Substitutions in a minibinder against an Acholeplasma esterase

The target is an SGNH hydrolase-type esterase domain-containing protein from Acholeplasma.

Target sequence, possibly a single domain: MYKLDSQELKGLREMIINTSTKKLNEYRKLNETELGAPFVFLGDSMIEYFNLNTYLPGIDALNRGIAGATSPFILFKLNMILGNLEPNHIYISIGSNDLVLHEATVQKAVENIKVLLKELTNRYPEAHITYLSTTPVVSVKSKLYKKIYIAGRENHELKTINEQVKIYADLNQLGFINLFDALLDLDGYLDETYTMDGIHLNPKGYMVYASIIKEKLKSMIECSSE

Starting binder: MKKKTDKEIVDRMADFFEDYPHFRFKFMEVFVKHPKLYNELANLLYDYKKATTDEDKDAAFKKVVEFLKKYSDKELVKALLKEFRQ

Here is the predicted structure of the unmutated complex.
């Protein structure tokens, strides 16, 4: 199993602190003049790179994703990320980076996600909150495997996070969207046609990701037909 | 080979550092070896891209060029210049 050494992890953490701070400041500034939207997407790189205009056209939504974010980071910075926004629907994809950047166990990552989901529920009691599952990674044997992005997390861990967060979501009347299974190849790894670096989605992967989200969106709210 | 101006090179780097991250992934293994150099360059390029007056833009441009000259012997800068001079 591949693992980041201490220098690699330190370098990655330093880069992420810098880039996430810039993104936080951008969101704080945007929130000062933002009129809001009924849908807000929170999360890490999976959300930040999810171009909503491209993949969810016609949905009035704001992207508040931050590459490299962990569950504790989102919790701690929630006021800067959301400001005075009052969304009707919150979608959040988070927790995969907890395994790497905090070296969290699966149990700790799940607890971090639950704490964040509870905080969102308390702060936005009128909002419908939906957890977007973690997504798979390629095999370590794949030519697309990028150690710097993938090492320290494995598909069985990500799947366990999804299973346990689904139980919590069901018990607390939160939404849950399974985005893990639709992205798998026949061997149970992220399909290589959906990614360029073994974890982040290319446009083809985001078309699958978005189609699942659109379908659940329609089933949850009354929308005009196509 | 050496047809691009300093401004064209800096513009391409700033776009790369700002734009959709798939292309940034090409250099991540080099970047994590040199996080302080990466962070300094990323900050300078961010300031350049976000500058709103001609004065601020020119000052930020000069800081990027000075950085690239100062660290021109470093693996990170060599790799970026090789990519963006072409």
């Amino acid at each position: 199993m591949y693992k980041l050494d201490s220098q690699e992890l330190k370098g990655l953490r330093e880069m992420i602190i810098n880039t996430s701070t810039k993104k936080l400041n951008e969101y704080r500034k945007l929130n000062e003049t933002e009129l809001g939207a009924p849908f807000v997407f929170l999360g890490d790189s999976m959300i930040e790179y999810f171009n909503l205009n491209t993949y969810l056209p016609g949905i009035d939504a704001l992207n508040r994703g931050i590459a490299g974010a962990t569950s504790p980071f989102i919790l701690f910075k929630l006021n800067m990320i959301l400001g005075n926004l009052e969304p009707n629907h919150i979608y959040i994809s988070i927790g995969s980076n907890d395994l790497v950047l905090h070296e969290a166990t699966v149990q700790k990552a799940v607890e971090n996600i639950k704490v964040l989901l509870k905080e969102l529920t308390n702060r936005y009691p009128e909002a419908h909150i939906t957890y977007l599952s973690t997504t798979p990674v390629v095999s370590v044997k794949s030519k697309l495997y990028k150690k710097i992005y993938i090492a320290g997390r494995e598909n069985h861990e990500l799947k366990t996070i999804n299973e346990q967060v689904k139980i919590y979501a069901d018990l607390n009347q939160l939404g849950f969207i399974n985005l893990f299974d639709a992205l798998l190849d026949l061997d149970g790894y992220l399909d290589e046609t959906y990614t360029m670096d073994g974890i982040h989605l290319n446009p083809k992967g985001y078309m699958v990701y978005a189609s699942i989200i659109k379908e659940k969106l329609k089933s949850m709210i009354e929308c005009s037909s196509e | 080979m050496k047809k691009k101006t300093d401004k064209e090179i800096v513009d391409r780097m700033a776009d790369f550092f700002e734009d959709y991250p798939h292309f940034r992934f090409k250099f991540m293994e080099v970047f994590v070896k040199h996080p302080k150099l990466y962070n300094e360059l990323a900050n300078l390029l961010y300031d350049y891209k976000k500058a709103t007056t001609d004065e601020d833009k020119d000052a930020a441009f000069k800081k990027v060029v000075e950085f690239l000259k100062k660290y021109s012997d470093k693996e990170l800068v060599k790799a970026l210049l090789k990519e963006f001079r072409q």

All structures and binding outcomes here are computed, not measured.

True or false: compared with the starting design, the first parent, the binder substitution Val32Phe changes binding very little.

Prediction: False; binding deteriorates sharply. Val32, in the binder's second helix, packs against target Leu12, Met15 and Ile148. With phenylalanine, no reliable bound arrangement emerges. The ring is probably too bulky for a hydrophobic spot that suits valine.

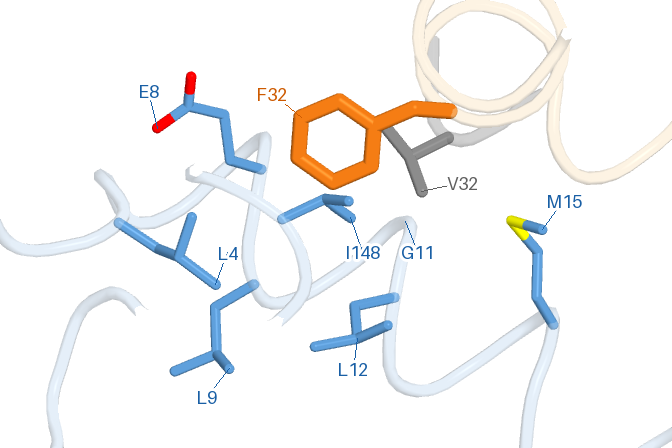
Val32Phe near target Leu12, Met15 and Ile148, with the old side chain gray, the new one orange and target residues blue. In every panel, a dashed line is a polar contact in that particular model; a bond that most other predictions lack is treated as absent in the text.

If we swap in Phe25Ala, does the binder hold onto the target any differently?

Prediction: Yes, it holds on much better. In the second helix, Phe25 rests on target Tyr149 and Asp197. Alanine keeps both and adds target Lys146, while binder Pro21 gains a backbone hydrogen bond to target Tyr149. Removing the ring may let the helix settle more snugly. This variant becomes the parent.

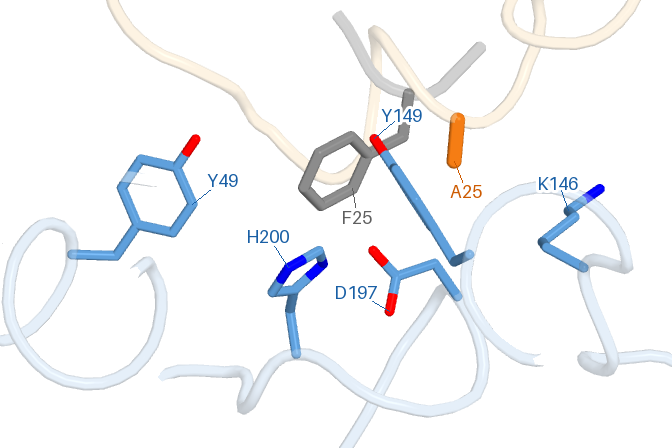
Phe25Ala with target Lys146, Tyr149 and Asp197.

Is the Tyr38Phe variant likely to gain or lose affinity for the target?

Prediction: Likely to lose a great deal. Either ring packs on target Met15 from the binder's third helix, although binder Glu29 loses contact with target Ile148 in the variant. Only a hydroxyl is removed, and the contacts do not explain so large a drop.

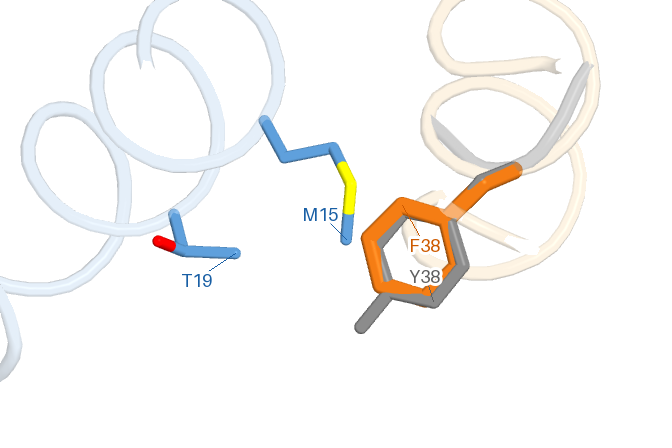
Tyr38Phe beside target Met15 and Thr19.

Could you help me check whether the His22Tyr variant is a better binder than the parent?

Prediction: No, it is a poorer binder. His22, in the second helix, lies against Met196 in a target loop. Tyrosine gives this up and only grazes target Leu201, and binder Glu29 leaves target Ile148. The larger ring seems to fit this loop less well.

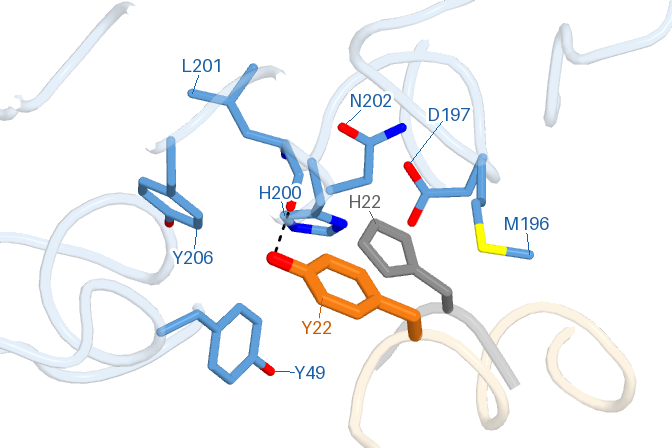
His22Tyr near target Met196, Asp197 and Leu201.

True or false: Tyr20Glu strengthens binding to the target.

Prediction: True, binding improves. Neither the parent's tyrosine nor the glutamate makes lasting target contact from this binder loop, but nearby binder His22 gains packing on target Asp197. The benefit is presumably indirect, perhaps through the way the loop leads into the second helix. This variant is the new parent.

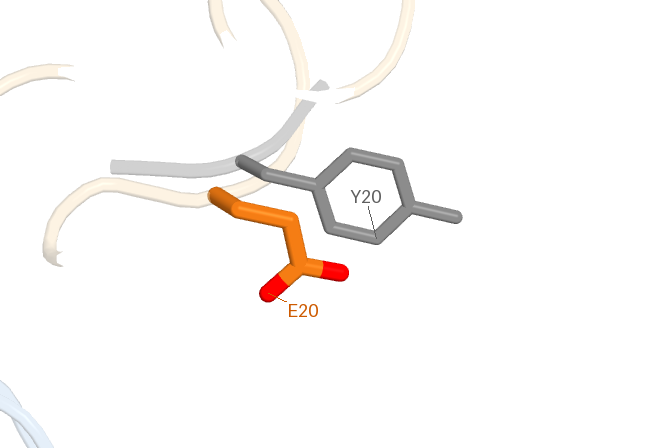
Tyr20Glu, with no target residue close enough to be drawn.

True or false: compared with the parent, Lys50Asp changes binding very little.

Prediction: True. Lys50, in the third helix, only brushes target Glu26. Aspartate forms a salt bridge with target Lys22 but also brings negative charge close to Glu26. Binder Tyr46 loses its hydrogen bond to Glu26 while gaining contact with target Thr19, and binder Asn43 stops packing on Lys22. Gains and losses plausibly cancel, and the parent is kept.

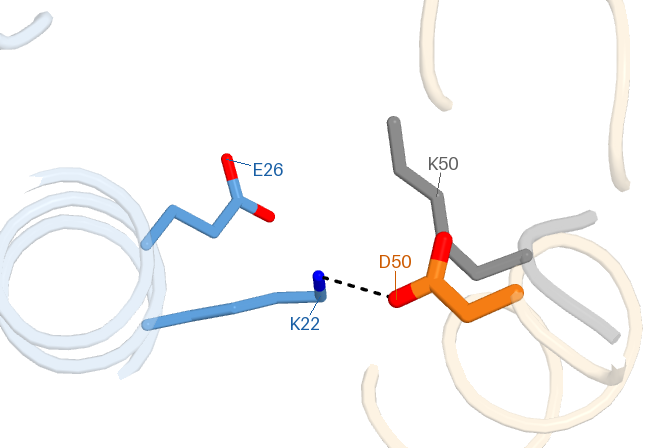
Lys50Asp with target Lys22 and Glu26.

With Pro21Tyr swapped in, does the binder hold on any differently?

Prediction: Yes, it loses much of its hold. Early in the second helix, Pro21 packs on target Tyr49 and His200, and its backbone hydrogen-bonds to target Tyr149. Tyrosine keeps none of this and merely skims target Leu201. Binder His22, Glu29 and Lys33 lose contacts too. Proline's compact, rigid ring probably both fits the site and shapes the start of the helix.

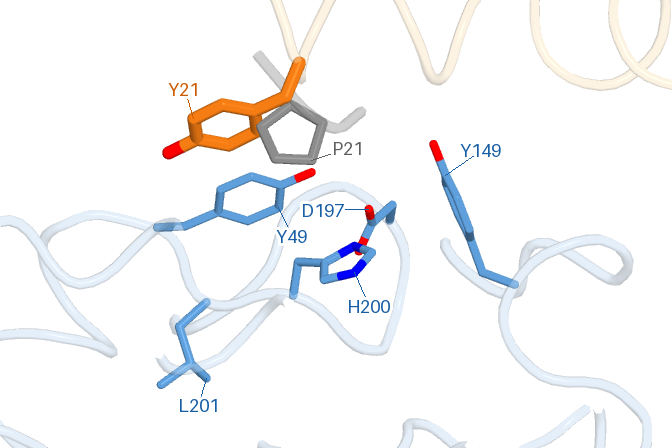
Pro21Tyr among target Tyr49, Tyr149, His200 and Leu201.

Assess whether the Lys36Arg variant is likely to gain or lose affinity.

Prediction: Likely neither; affinity probably holds. Lys36, in the third helix, has only a glancing contact with target Glu14, and arginine has no lasting partner. Binder Lys33 also stops packing on target Glu8. The substitution preserves the charge at what looks like a peripheral position, and it is not carried forward.

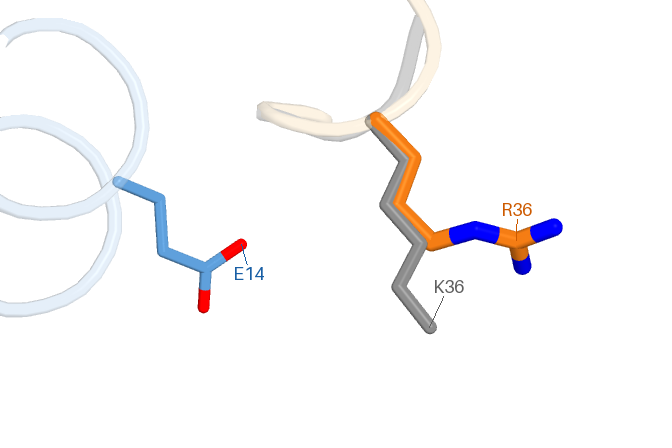
Lys36Arg near target Glu14.

Would you check whether the Arg24Pro variant binds better than the parent?

Prediction: No, it is a far poorer binder. Arg24 hydrogen-bonds to target Tyr49, whereas proline makes no sustained contact. Binder Pro21, His22 and Ala25 lose packing on target His200, Asp197 and Tyr149, respectively, despite new contacts from binder Phe23 and Phe31. Proline cannot donate a hydrogen bond and may also distort the second helix.

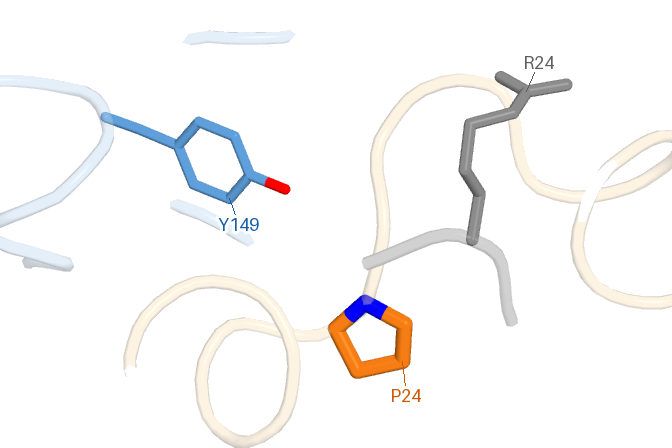
Arg24Pro near target Tyr149, with the old binder laid onto the new pose.

True or false: Tyr38Arg strengthens binding to the target.

Prediction: False; binding gets much weaker. Tyr38 packs on target Met15, and the arginine variant finds no dependable docking position. A flexible, charged side chain is probably a poor partner for methionine. Since phenylalanine also fares badly, the position seems to need both tyrosine's ring and its hydroxyl.

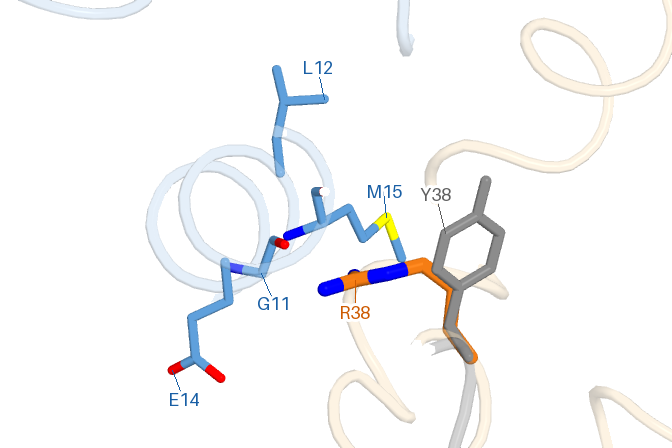
Tyr38Arg near target Leu12, Glu14 and Met15, with the variant laid onto the earlier design's pose.

True or false: relative to the parent, Ala42Asn makes little difference to binding.

Prediction: False; binding improves. In the parent's third helix, Ala42 has no persistent target contact. Asparagine reaches far enough to touch target Asn18, Thr19 and Lys22 lightly. Binder Phe31 gains packing on target Met15, while binder Lys33 loses target Asp5, Gln7 and Glu8. A modest, neutral amide may suit this polar stretch of target helix. The variant becomes the parent.

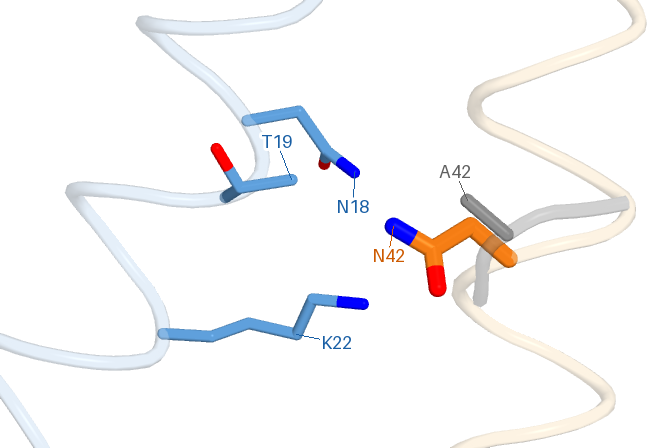
Ala42Asn facing target Asn18, Thr19 and Lys22.

If we swap in Asn42Lys, does the binder's grip change?

Prediction: Yes, it loosens greatly. Lysine trades asparagine's light contacts for packing on target Thr19. Binder Lys33 regains target Asp5 and Gln7, but binder Phe31 and Val32 both lose target Met15, and Val32 loses target Leu12. The long side chain, bringing positive charge toward target Lys22, may shift the binder off this hydrophobic patch.

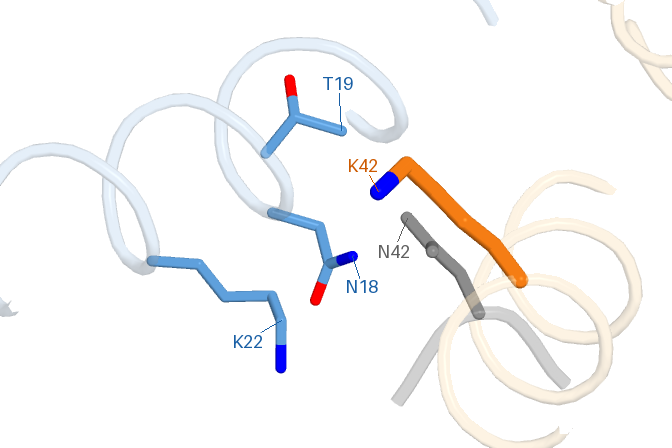
Asn42Lys facing target Asn18, Thr19 and Lys22.

Is affinity likely to rise or fall in the Arg24Gln variant?

Prediction: Likely to fall. In this parent, Arg24 only grazes target Tyr49 and Tyr149, as does glutamine. Binder Glu29 gains hydrogen bonds to the target backbone at Lys147 and Ile148, and binder Lys33 a salt bridge to target Asp5. However, binder Pro21, Phe31 and Val32 lose packing on target Tyr149, Met15 and Leu12, respectively. Glutamine is comfortable in helices, so arginine's length or charge may itself help position the binder.

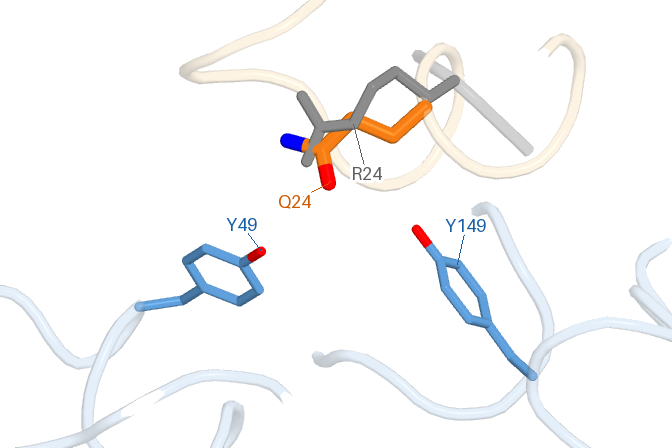
Arg24Gln beside target Tyr49 and Tyr149.

Could you check whether His22Tyr, made on the current parent, gives a better binder?

Prediction: No, it gives a poorer one. His22 now packs on target Met196 and Asp197. Tyrosine keeps Met196 but exchanges Asp197 for target Lys146. Binder Glu29 and Lys33 gain contacts, while Pro21, Phe31 and Val32 lose the same packing as with Arg24Gln. Results on both parents suggest that the smaller histidine seats the helix better.

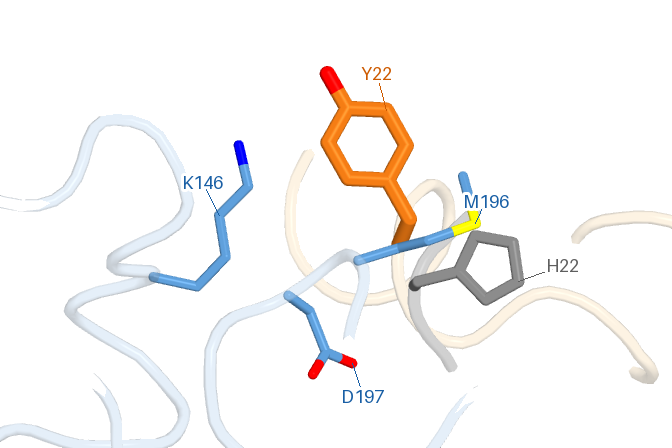
His22Tyr with target Lys146, Met196 and Asp197.

True or false: Ala25Asp strengthens binding to the target.

Prediction: False; binding gets far weaker. Ala25 packs on target Lys146 and Tyr149. Aspartate keeps Tyr149 but presses against target Asp197, where the like charges probably repel. Binder Pro21, His22 and Glu29 also lose packing. Together with the phenylalanine comparison, this points to a site for a small, uncharged residue.

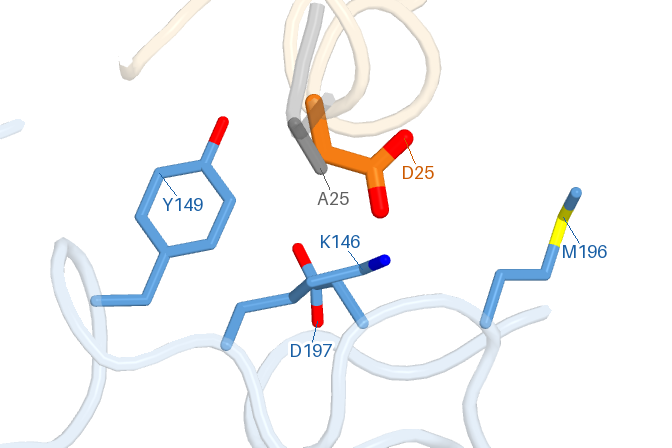
Ala25Asp among target Lys146, Tyr149 and Asp197.

Which design comes out best overall?

Prediction: The variant carrying Tyr20Glu, Phe25Ala and Ala42Asn, which has a confidently modelled interface and is expected to bind far better than the starting design.

Final binder: MKKKTDKEIVDRMADFFEDEPHFRAKFMEVFVKHPKLYNELNNLLYDYKKATTDEDKDAAFKKVVEFLKKYSDKELVKALLKEFRQ

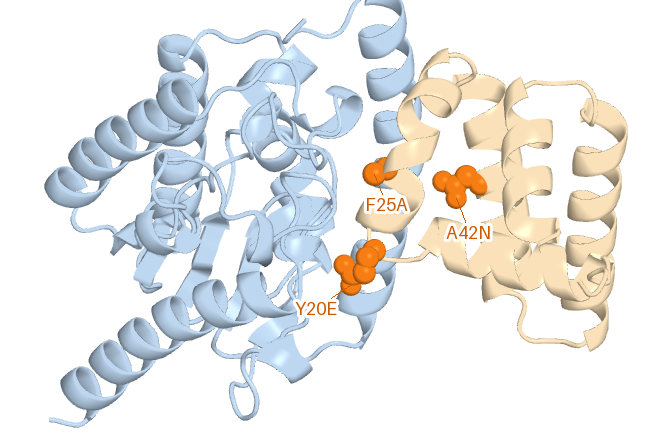
The whole final complex, with the target pale blue, the binder pale orange and the side chains that differ from the start as orange spheres.

What does this target want from a binder?

The predictions favor close hydrophobic packing around target Leu12, Met15 and Ile148, supplied by binder Met28, Phe31, Val32 and Tyr38. They favor valine over a bulky ring at binder position 32, and tyrosine over phenylalanine or arginine at 38.

Around target Tyr49, Tyr149 and the Met196 to His200 loop, they favor compact binder residues: proline at 21, histidine at 22 and alanine at 25. Alongside these, arginine is preferred at 24 and glutamate in the loop at 20. Toward target Asn18, Lys22 and Glu26, the modelled interface uses neutral polar side chains, with binder Asn39, Asn43 and Tyr46 forming hydrogen bonds and Asn42 close by. The substitutions tried at binder positions 36 and 50 matter little.

The predictions argue against larger rings at binder positions 21, 22 and 25, proline or glutamine at 24, negative charge against target Asp197, and lysine at binder position 42. New salt bridges or hydrogen bonds do not appear to repay the loss of central packing.